The target is a putative acyl-CoA-binding protein from Neoptera, or possibly one domain of it: MHVITLKEKFRWAAENVKNLKEKPNEDELLEIYALYKQAEFGDCNNPQPNFLDFIGIAKWLSWNSKKGLPSENAMEEYIKHTEAIVKKYGLKE

The starting binder is an antibody Fv: VH: QVQLVESGGNVVQPGRSLRLSCTASGFTFNSLFFHWVRQAPDKGLEWVAIIFTRGSYFFYADSVKGRFTISRDNSKDTLYLQMNSLRAEDTAVYYCAKSSFDLDQDYGMDVWGQGTTVTVSS VL: DIQMTQSPSTLSASVGDRVTITCRASQSVSNDLAWYQQKPGKAPKLLIYKASTLQSGVPSRFSGSGSGTEFTLTISGLQPDDFATYYCQQAYLGNTFGQGTKVEIK

Predicted structure:
Amino acid sequence: MHVITLKEKFRWAAENVKNLKEKPNEDELLEIYALYKQAEFGDCNNPQPNFLDFIGIAKWLSWNSKKGLPSENAMEEYIKHTEAIVKKYGLKE
Amino acid sequence: QVQLVESGGNVVQPGRSLRLSCTASGFTFNSLFFHWVRQAPDKGLEWVAIIFTRGSYFFYADSVKGRFTISRDNSKDTLYLQMNSLRAEDTAVYYCAKSSFDLDQDYGMDVWGQGTTVTVSS
Amino acid sequence: DIQMTQSPSTLSASVGDRVTITCRASQSVSNDLAWYQQKPGKAPKLLIYKASTLQSGVPSRFSGSGSGTEFTLTISGLQPDDFATYYCQQAYLGNTFGQGTKVEIK
């Protein structure tokens, strides 16, 4: 009997959000973006983007807000948020 | 539906201060860009300031930097523009606007208030 | 900072005409360009975002095209409701509006 690993659930969650019927709102997008980056790469070590790159700043601030969150905890939170998003918006066939 | 309403426009003398308010309804205040945009009489639109309501980011046009401060009240769906050291060239209709985006591209300012008029004259 | 230049500044047209307004950026803004309509005493209204995507509720006679540094707004079959001032706006780096194009009745 194969037990589905945390990494397998995380990968499946990442694929599901690519296949949503509708685009999530900005708060939902930034949250799962930040959790994905934290899970894959750890703490943000990137310099702050150009001050005039407002979307880049929003992304950078969101990832930095996860500083210190361990990869496995970030995966768990990512799965939780993406499952809620899938329930809210539905998947394409 | 989503709405923005500005208030606080007035007639003031140069050098005085004025605070504008922008009250939002019908959407979550988090993770949004809010802007102040002004329009002098018979002139075009001039962007003034932006606030990102998640993560405490704000930025100003050079023409108002150091004199104007954008802020929000966490207990209300209200944004403010504090305008200090007002000049005649600050005379304009001031609009509050909200913009949308995805992780890659801006979707424009899709919600605007009706504007509030500021007149700076002796 | 990125300057946005519209042409023409003023345009006279008749109902039914095809109208074209051009917006040029001083450097590439990719597709981060929006078009707005403004009538006297009213707030601007978003028509087009991402250079060519029509905002919900905007009539299909409005269309946008271009990328990088040169963009056009086209009104096919001008209606009485379309006499207004039109602004382009880049959001690639900062926010910059064009100076506006007034569309007047001929």

The site has an acidic patch at E26 and D27, next to a hydrophobic surface formed by helix residues L30, F54, I55, I57 and A58 and loop residues F51 and L52. CDR-H1 lies against the acidic patch, while VH F33, W47, I50 and Y57 gather around target F54. CDR-H3 reaches from target K23 across to K59, and CDR-L3 meets the loop at target L52.

Binder residues are marked VH or VL, and all others belong to the target. Numbering is sequential along each chain. All structures and binding effects here are computed, and none was measured in an experiment.

## Variant 1: CDR-H1

VH F33 rests against target F54 and I55. Can a smaller hydrophobic side chain do the same job in VH F33→L?

Result: The variant is predicted to bind worse. The leucine only grazes target I55 and loses F54, although VH L32 gains contact with target D27. The ring probably fills space that leucine cannot, and the starting design stays.

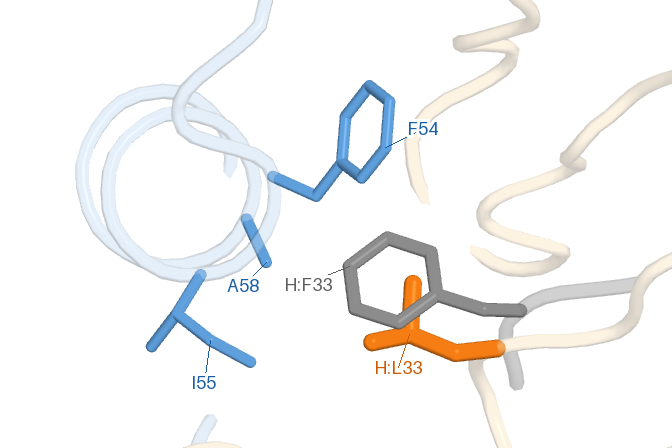
VH F33→L with target F54, I55 and A58, showing the old side chain in gray, the new one in orange and target residues in blue. Throughout, dashed lines are the polar contacts of just the one model drawn; the description keeps to bonds found in a majority of the models.

## Variant 2: CDR-H2 and CDR-H3

VH F59 lies on target F51 and L52. VH F101 touches target E26, L30 and I55, and its backbone hydrogen-bonds to E26. What does VH F59→I + VH F101→Y do?

Result: Predicted affinity falls. The isoleucine keeps target F51 and trades L52 for F54. The tyrosine keeps the backbone bond but packs only against target I55, which VH F33 no longer touches. Poorer hydrophobic packing is a plausible cause, though either mutation could be responsible.

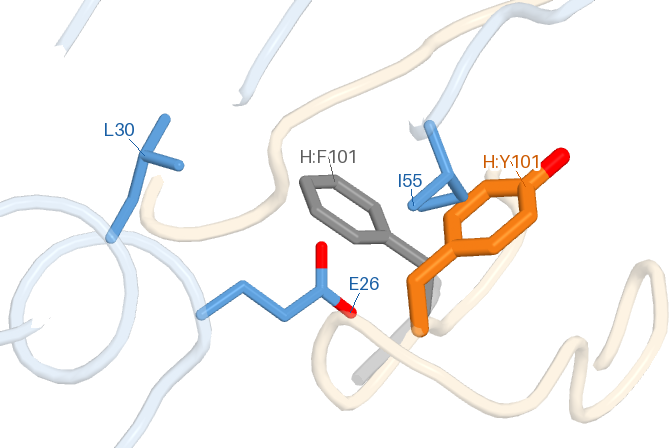
VH F101→Y with target E26, L30 and I55.

## Variant 3: CDR-H1

VH F29 has no lasting contact with the target. Does a more polar ring, VH F29→H, matter?

Result: Predicted affinity rises, and this becomes the best design so far. The histidine also stays off the target, but VH L32 gains a backbone hydrogen bond to target E26 and contact with D27, while VH Y57 reaches target L61. The effect seems indirect, perhaps through the way CDR-H1 settles.

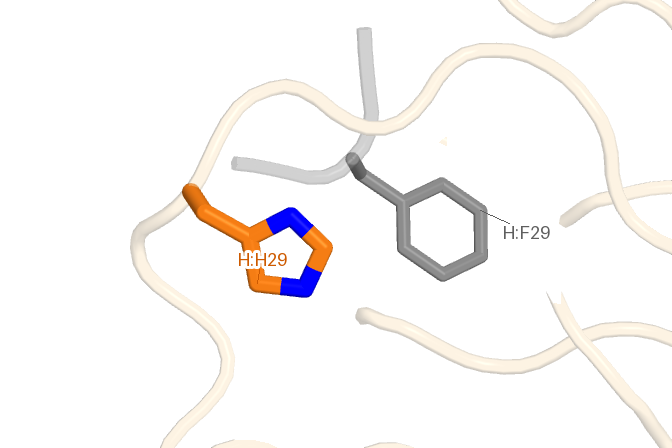
VH F29→H, with the old binder laid onto the new pose and no target residue close enough to draw.

## Variant 4: CDR-H3

VH S100 just brushes target E26. How does a longer, acidic side chain fare in VH S100→E?

Result: The mutation is predicted to weaken binding greatly. The glutamate finds no steady partner and the pose shifts. VH L32 loses its hold on target E26 and D27, while VH F52 and VH T53 now meet E26. Repulsion from the acidic patch is a likely cause.

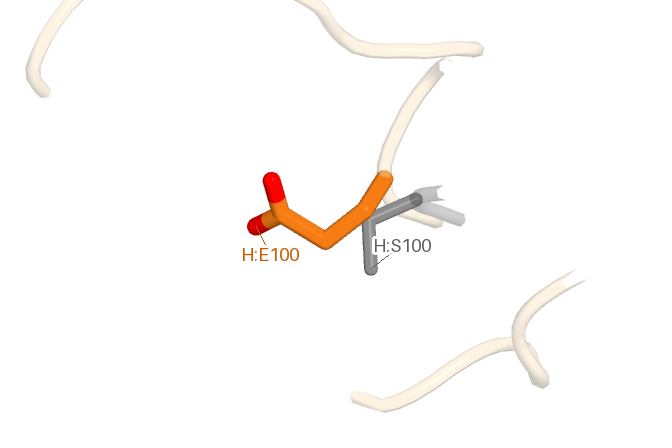
VH S100→E, with the old binder laid onto the new pose and no target residue within drawing range.

## Variant 5: CDR-H1

VH L32 touches target E26, D27 and L30, with a backbone hydrogen bond to E26. VH F33 contacts target F54, I55 and A58. What follows from VH L32→P + VH F33→L?

Result: Predicted affinity decreases sharply. The proline makes no stable contact, the leucine only skims target E26, and VH R54 loses its bond to the backbone of target D27. Changing both neighbours appears to loosen CDR-H1 from the acidic and hydrophobic surfaces at once.

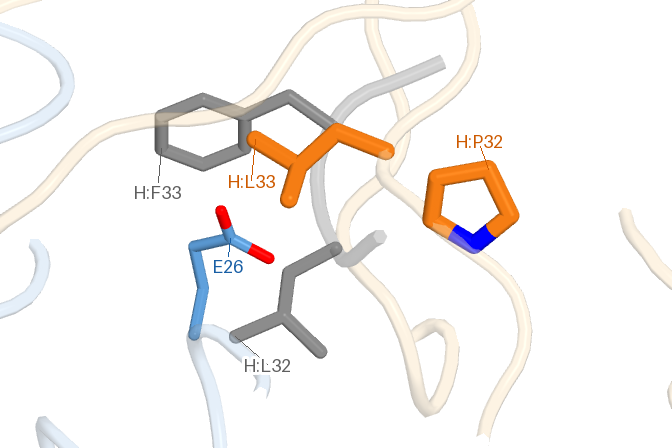
VH L32→P + VH F33→L with target E26, the old binder laid onto the new pose.

## Variant 6: CDR-H3 and CDR-L3

VH F101 sits against target E26 and I55, and VL G94 shares a backbone-to-backbone hydrogen bond with target L52. What happens with VH F101→A + VL G94→Y?

Result: This pair is predicted to bind far worse. No reliable pose emerges, so the new contacts cannot be read. Alanine may leave a gap, and tyrosine may crowd a close backbone approach, but the two effects cannot be separated.

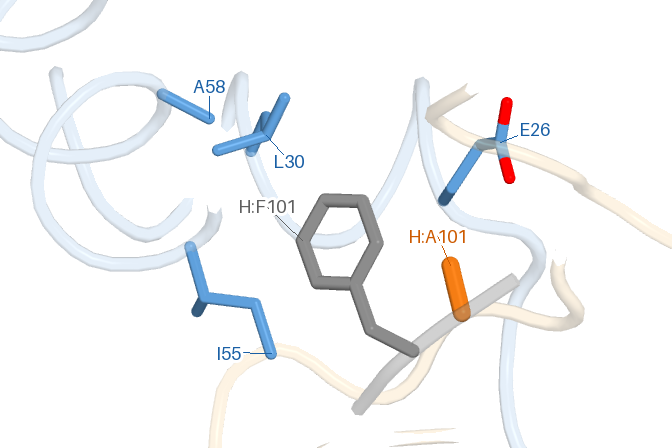
VH F101→A with target E26, L30, I55 and A58.

## Variant 7: CDR-H1

VH L32 lies against target E26, D27 and L30 and bonds to E26 through its backbone. What does VH L32→P do alone?

Result: It is predicted to be harmful. Proline still touches target E26 and L30, but the D27 contact and the hydrogen bond disappear, the latter plausibly because proline has no backbone NH. New contacts from VH N30 and VH R54 to target D27 apparently do not compensate.

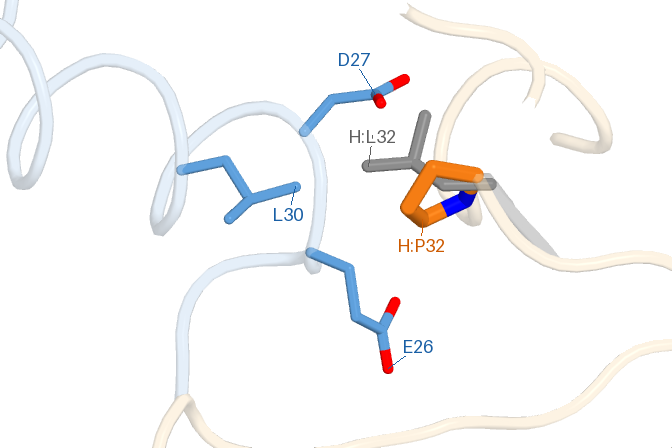
VH L32→P with target E26, D27 and L30.

## Variant 8: CDR-H3

VH S100 lightly touches target E26, while VH M109 has no steady contact. How does VH S100→E + VH M109→F compare with the best design so far?

Result: Predicted affinity falls steeply. Neither new side chain engages the target, the pose shifts, and VH L32 again loses target E26 and D27. The resemblance to variant 4 suggests that the glutamate is enough to explain the loss.

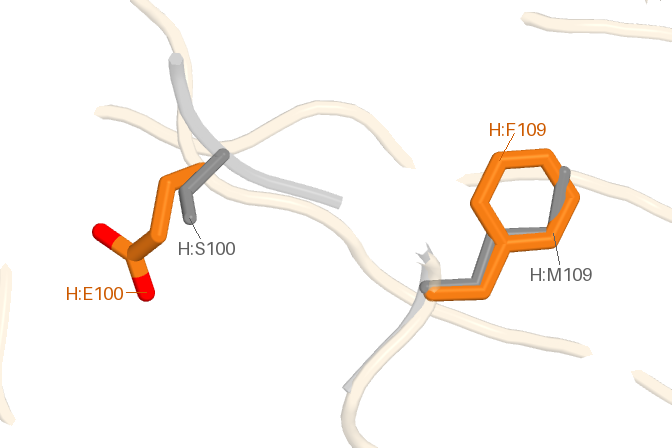
VH S100→E + VH M109→F, with the old binder laid onto the new pose and no target residue near enough to show.

## Variant 9: CDR-H1

VH H29 stays off the target, whereas VH L32 meets target E26, D27 and L30. What comes of VH H29→S + VH L32→P?

Result: The pair is predicted to weaken binding. Serine makes no lasting contact, and proline again lacks the bond to target E26. The salt bridge from VH D102 to target K23 also goes, as it does with proline alone, so the serine's role is unclear.

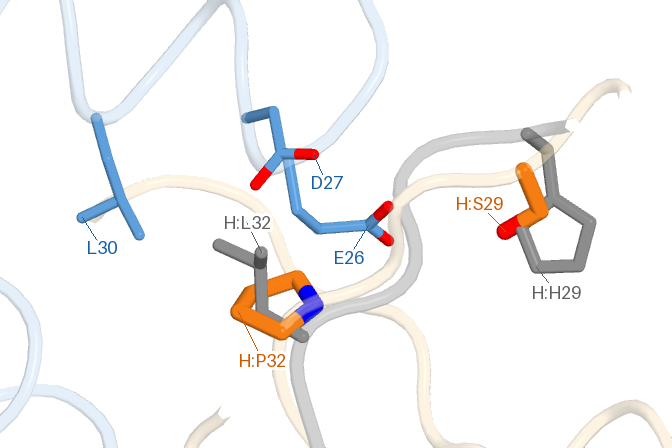
VH H29→S + VH L32→P with target E26, D27 and L30.

## Variant 10: CDR-L3

VL A91 makes no regular contact with the target. Does a branched, polar side chain, VL A91→T, change anything?

Result: The mutation is predicted to be harmless, but brings no gain and is not kept. Threonine does not engage the target either, which probably explains why.

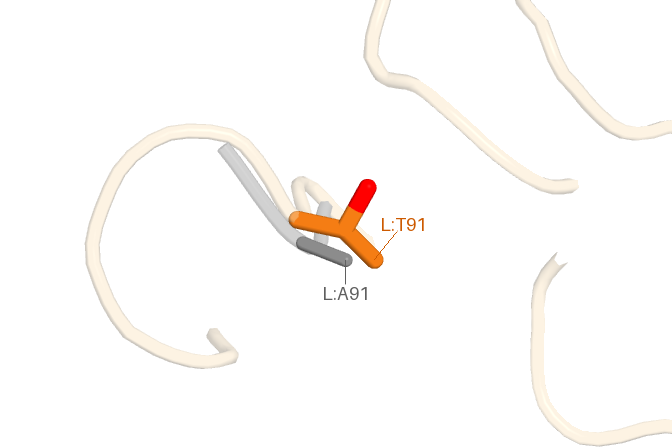
VL A91→T, with no target residue close enough to draw.

## Variant 11: CDR-H1 and CDR-H2

VH F33 covers target F54, I55 and A58, and VH S56 has no steady partner on the target. What is the effect of VH F33→L + VH S56→N?

Result: Predicted affinity decreases. Leucine scarcely reaches target I55, asparagine adds no contact, and VH L32 loses its bond to target E26. As in variant 1, the missing ring is the likely cause.

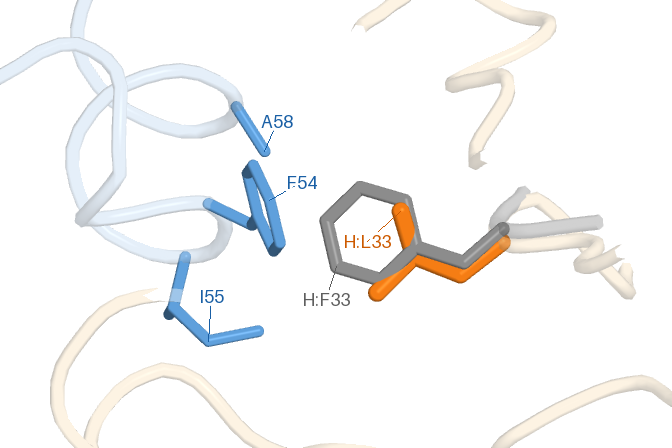
VH F33→L with target F54, I55 and A58.

## Variant 12: CDR-H1 and CDR-H3

VH F33 contacts target F54, I55 and A58, while VH S100 grazes target E26. How do the mutations combine in VH F33→L + VH S100→E?

Result: The variant is predicted to bind worse. In a shifted pose, leucine keeps only target I55, glutamate forms a salt bridge with target K23, and VH L32 loses its packing. The bridge may explain why the loss is milder than with glutamate alone.

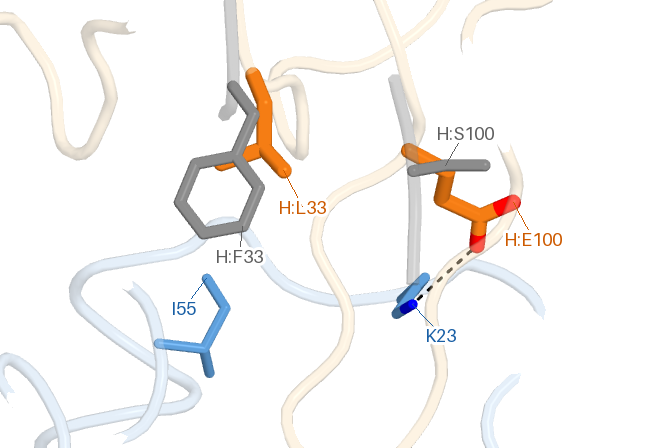
VH F33→L + VH S100→E with target K23 and I55, the old binder laid onto the new pose.

## Variant 13: CDR-H2

VH I50 touches target F54. VH R54 forms salt bridges with target D27 and E31 and hydrogen-bonds to the D27 backbone. What does VH I50→W + VH R54→H bring?

Result: It is predicted to be very harmful. Tryptophan reaches target F54 and I57, but histidine hardly meets D27, and VH Y57 loses its bond to target F51 and its packing against F54. Lost charge pairing and crowding by the larger ring may both contribute.

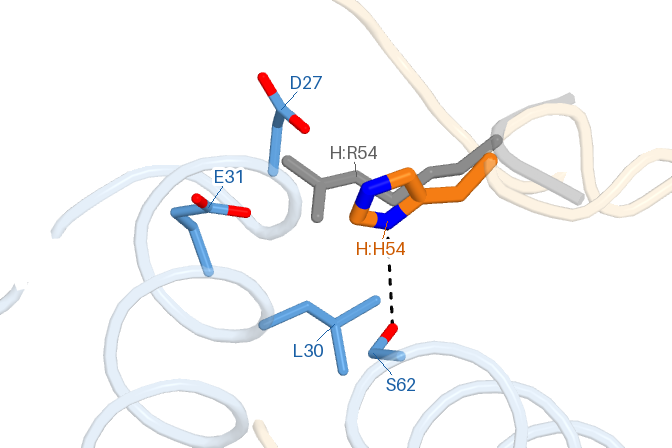
VH R54→H with target D27, L30, E31 and S62.

## Variant 14: CDR-H1 and CDR-H2

VH L32 contacts target E26, D27 and L30, and VH F52 rests on target L30, A58 and L61. How does VH L32→P + VH F52→Y fare?

Result: Predicted affinity falls. Tyrosine preserves the ring's contacts and adds a hydrogen bond to target S62, while proline keeps only its packing against E26 and L30. The added bond seems insufficient to offset the proline.

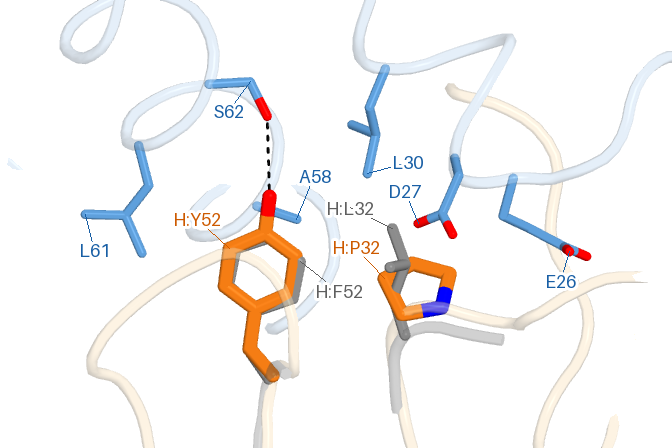
VH L32→P + VH F52→Y with target E26, D27, L30, A58, L61 and S62.

## Variant 15: CDR-H1

VH N30 leans on target N25. What happens with a shorter polar side chain, VH N30→S?

Result: Predicted affinity is about unchanged, and asparagine stays. Serine touches target N25 too, which suggests that either small polar residue serves in this pose.

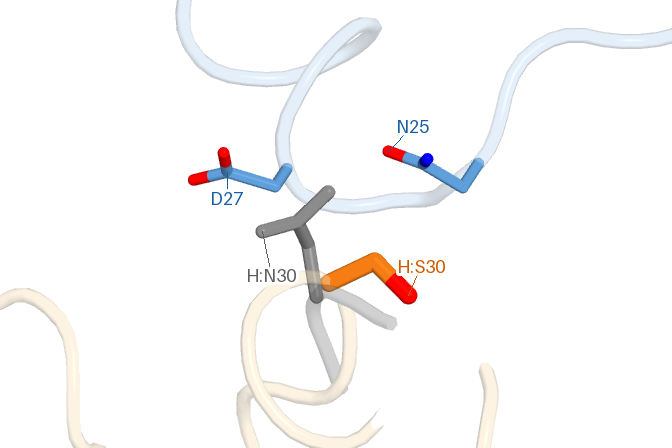
VH N30→S with target N25 and D27.

## Variant 16: CDR-H1 and CDR-H2

VH L32 touches target E26, D27 and L30, while VH T53 has no lasting contact. What follows from VH L32→P + VH T53→R?

Result: The pair is predicted to strengthen binding and joins VH H29 in the best design so far. Arginine lies against target L61 and hydrogen-bonds to S62. Proline only brushes target E26, but VH N30 now bonds to that side chain and to the backbones of target E26 and D27. Some packing by VH F33 and VH F52 is lost.

Proline alone is predicted to be harmful in variant 7, so adding arginine makes the difference, probably because its length reaches a surface that threonine cannot. Whether arginine needs the proline is untested.

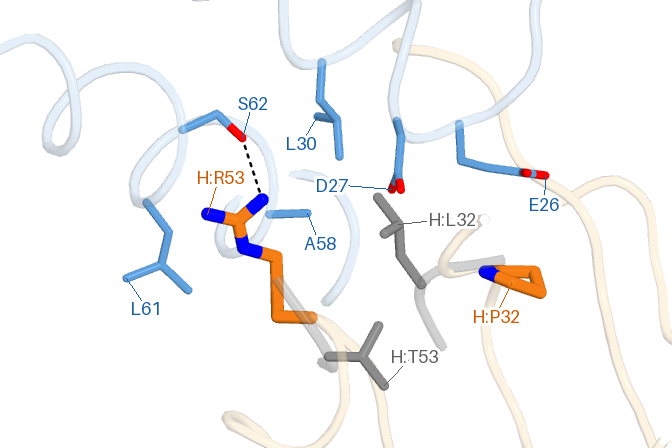
VH L32→P + VH T53→R with target E26, D27, L30, A58, L61 and S62.

## Variant 17: CDR-H3

VH S100 now hydrogen-bonds to target E26. How does VH S100→E behave in this setting?

Result: The variant is predicted to bind much worse. Glutamate holds no steady contact, and VH N30 loses its bonds to target E26 and D27. Replacing a hydrogen-bond donor with a negative charge probably pushes the acidic patch away.

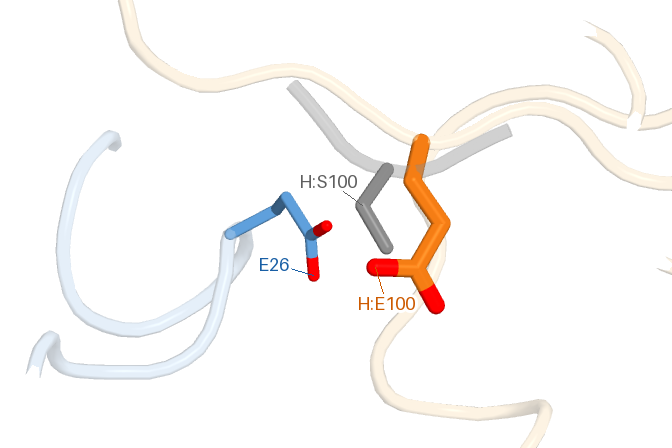
VH S100→E with target E26.

## Variant 18: CDR-H1 and CDR-H3

VH F34 has no stable contact with the target, and VH Q105 only skims target I55. Does VH F34→M + VH Q105→S make a difference?

Result: Predicted affinity stays about level, and neither mutation is kept. Methionine remains off the target and serine just reaches target I55, so both positions seem to contribute little directly.

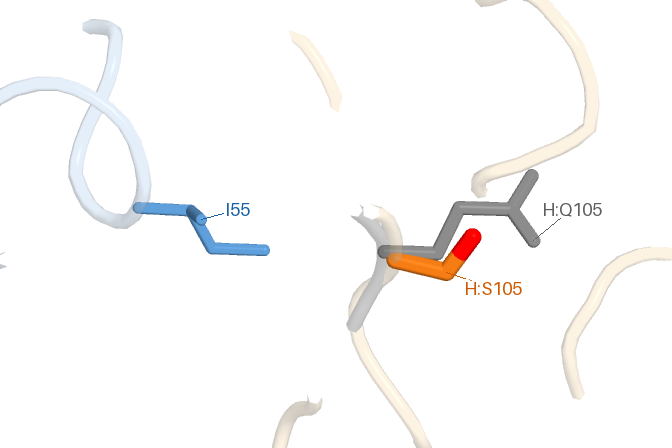
VH Q105→S with target I55.

## The final design

The best design overall is variant 16, which carries VH F29→H + VH L32→P + VH T53→R. It is predicted to bind far better than the start, with a confidently modelled interface.

Its sequence is: VH: QVQLVESGGNVVQPGRSLRLSCTASGFTHNSPFFHWVRQAPDKGLEWVAIIFRRGSYFFYADSVKGRFTISRDNSKDTLYLQMNSLRAEDTAVYYCAKSSFDLDQDYGMDVWGQGTTVTVSS VL: DIQMTQSPSTLSASVGDRVTITCRASQSVSNDLAWYQQKPGKAPKLLIYKASTLQSGVPSRFSGSGSGTEFTLTISGLQPDDFATYYCQQAYLGNTFGQGTKVEIK

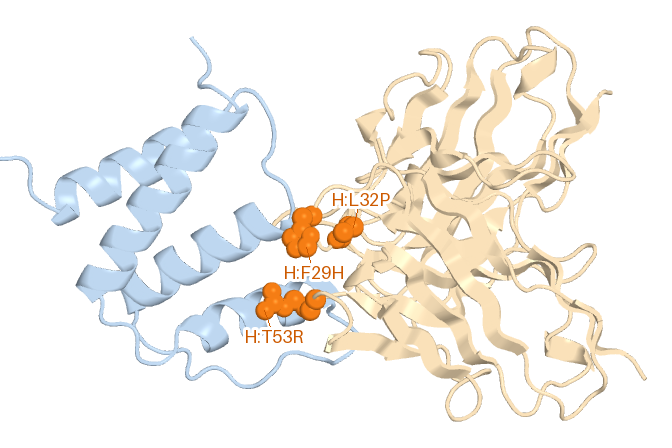
The whole final complex, with the target in pale blue, the binder in pale orange and side chains that differ from the start as orange spheres.

## What this target wants

On the hydrophobic surface, the predictions favor close packing by aromatic and aliphatic side chains. VH F33, W47, I50, F52 and F59 surround target F54, while VH F101 covers target L30 and I55. VH L103 extends the interface to target L29, Y33 and K59, and VL L93 and VL G94 hold the loop around target L52. Beside target L61 and S62, a long hydrogen-bond donor, VH R53, is favored, at least together with VH P32.

At the acidic patch, the predictions favor hydrogen-bond donors and positive charge. VH N30 and VH S100 bond to target E26, and VH R54 pairs with target D27. Residues behind the contact surface can matter too, as the predicted gain from VH H29 shows.

The clearest things to avoid are glutamate in place of VH S100 and leucine in place of VH F33. VH P32 is favored only alongside VH R53 among the combinations tried. Replacing VH R54 or VH F101, or enlarging VH I50 or VL G94, also looks risky, although those predicted losses come from paired mutations and cannot be assigned to one position.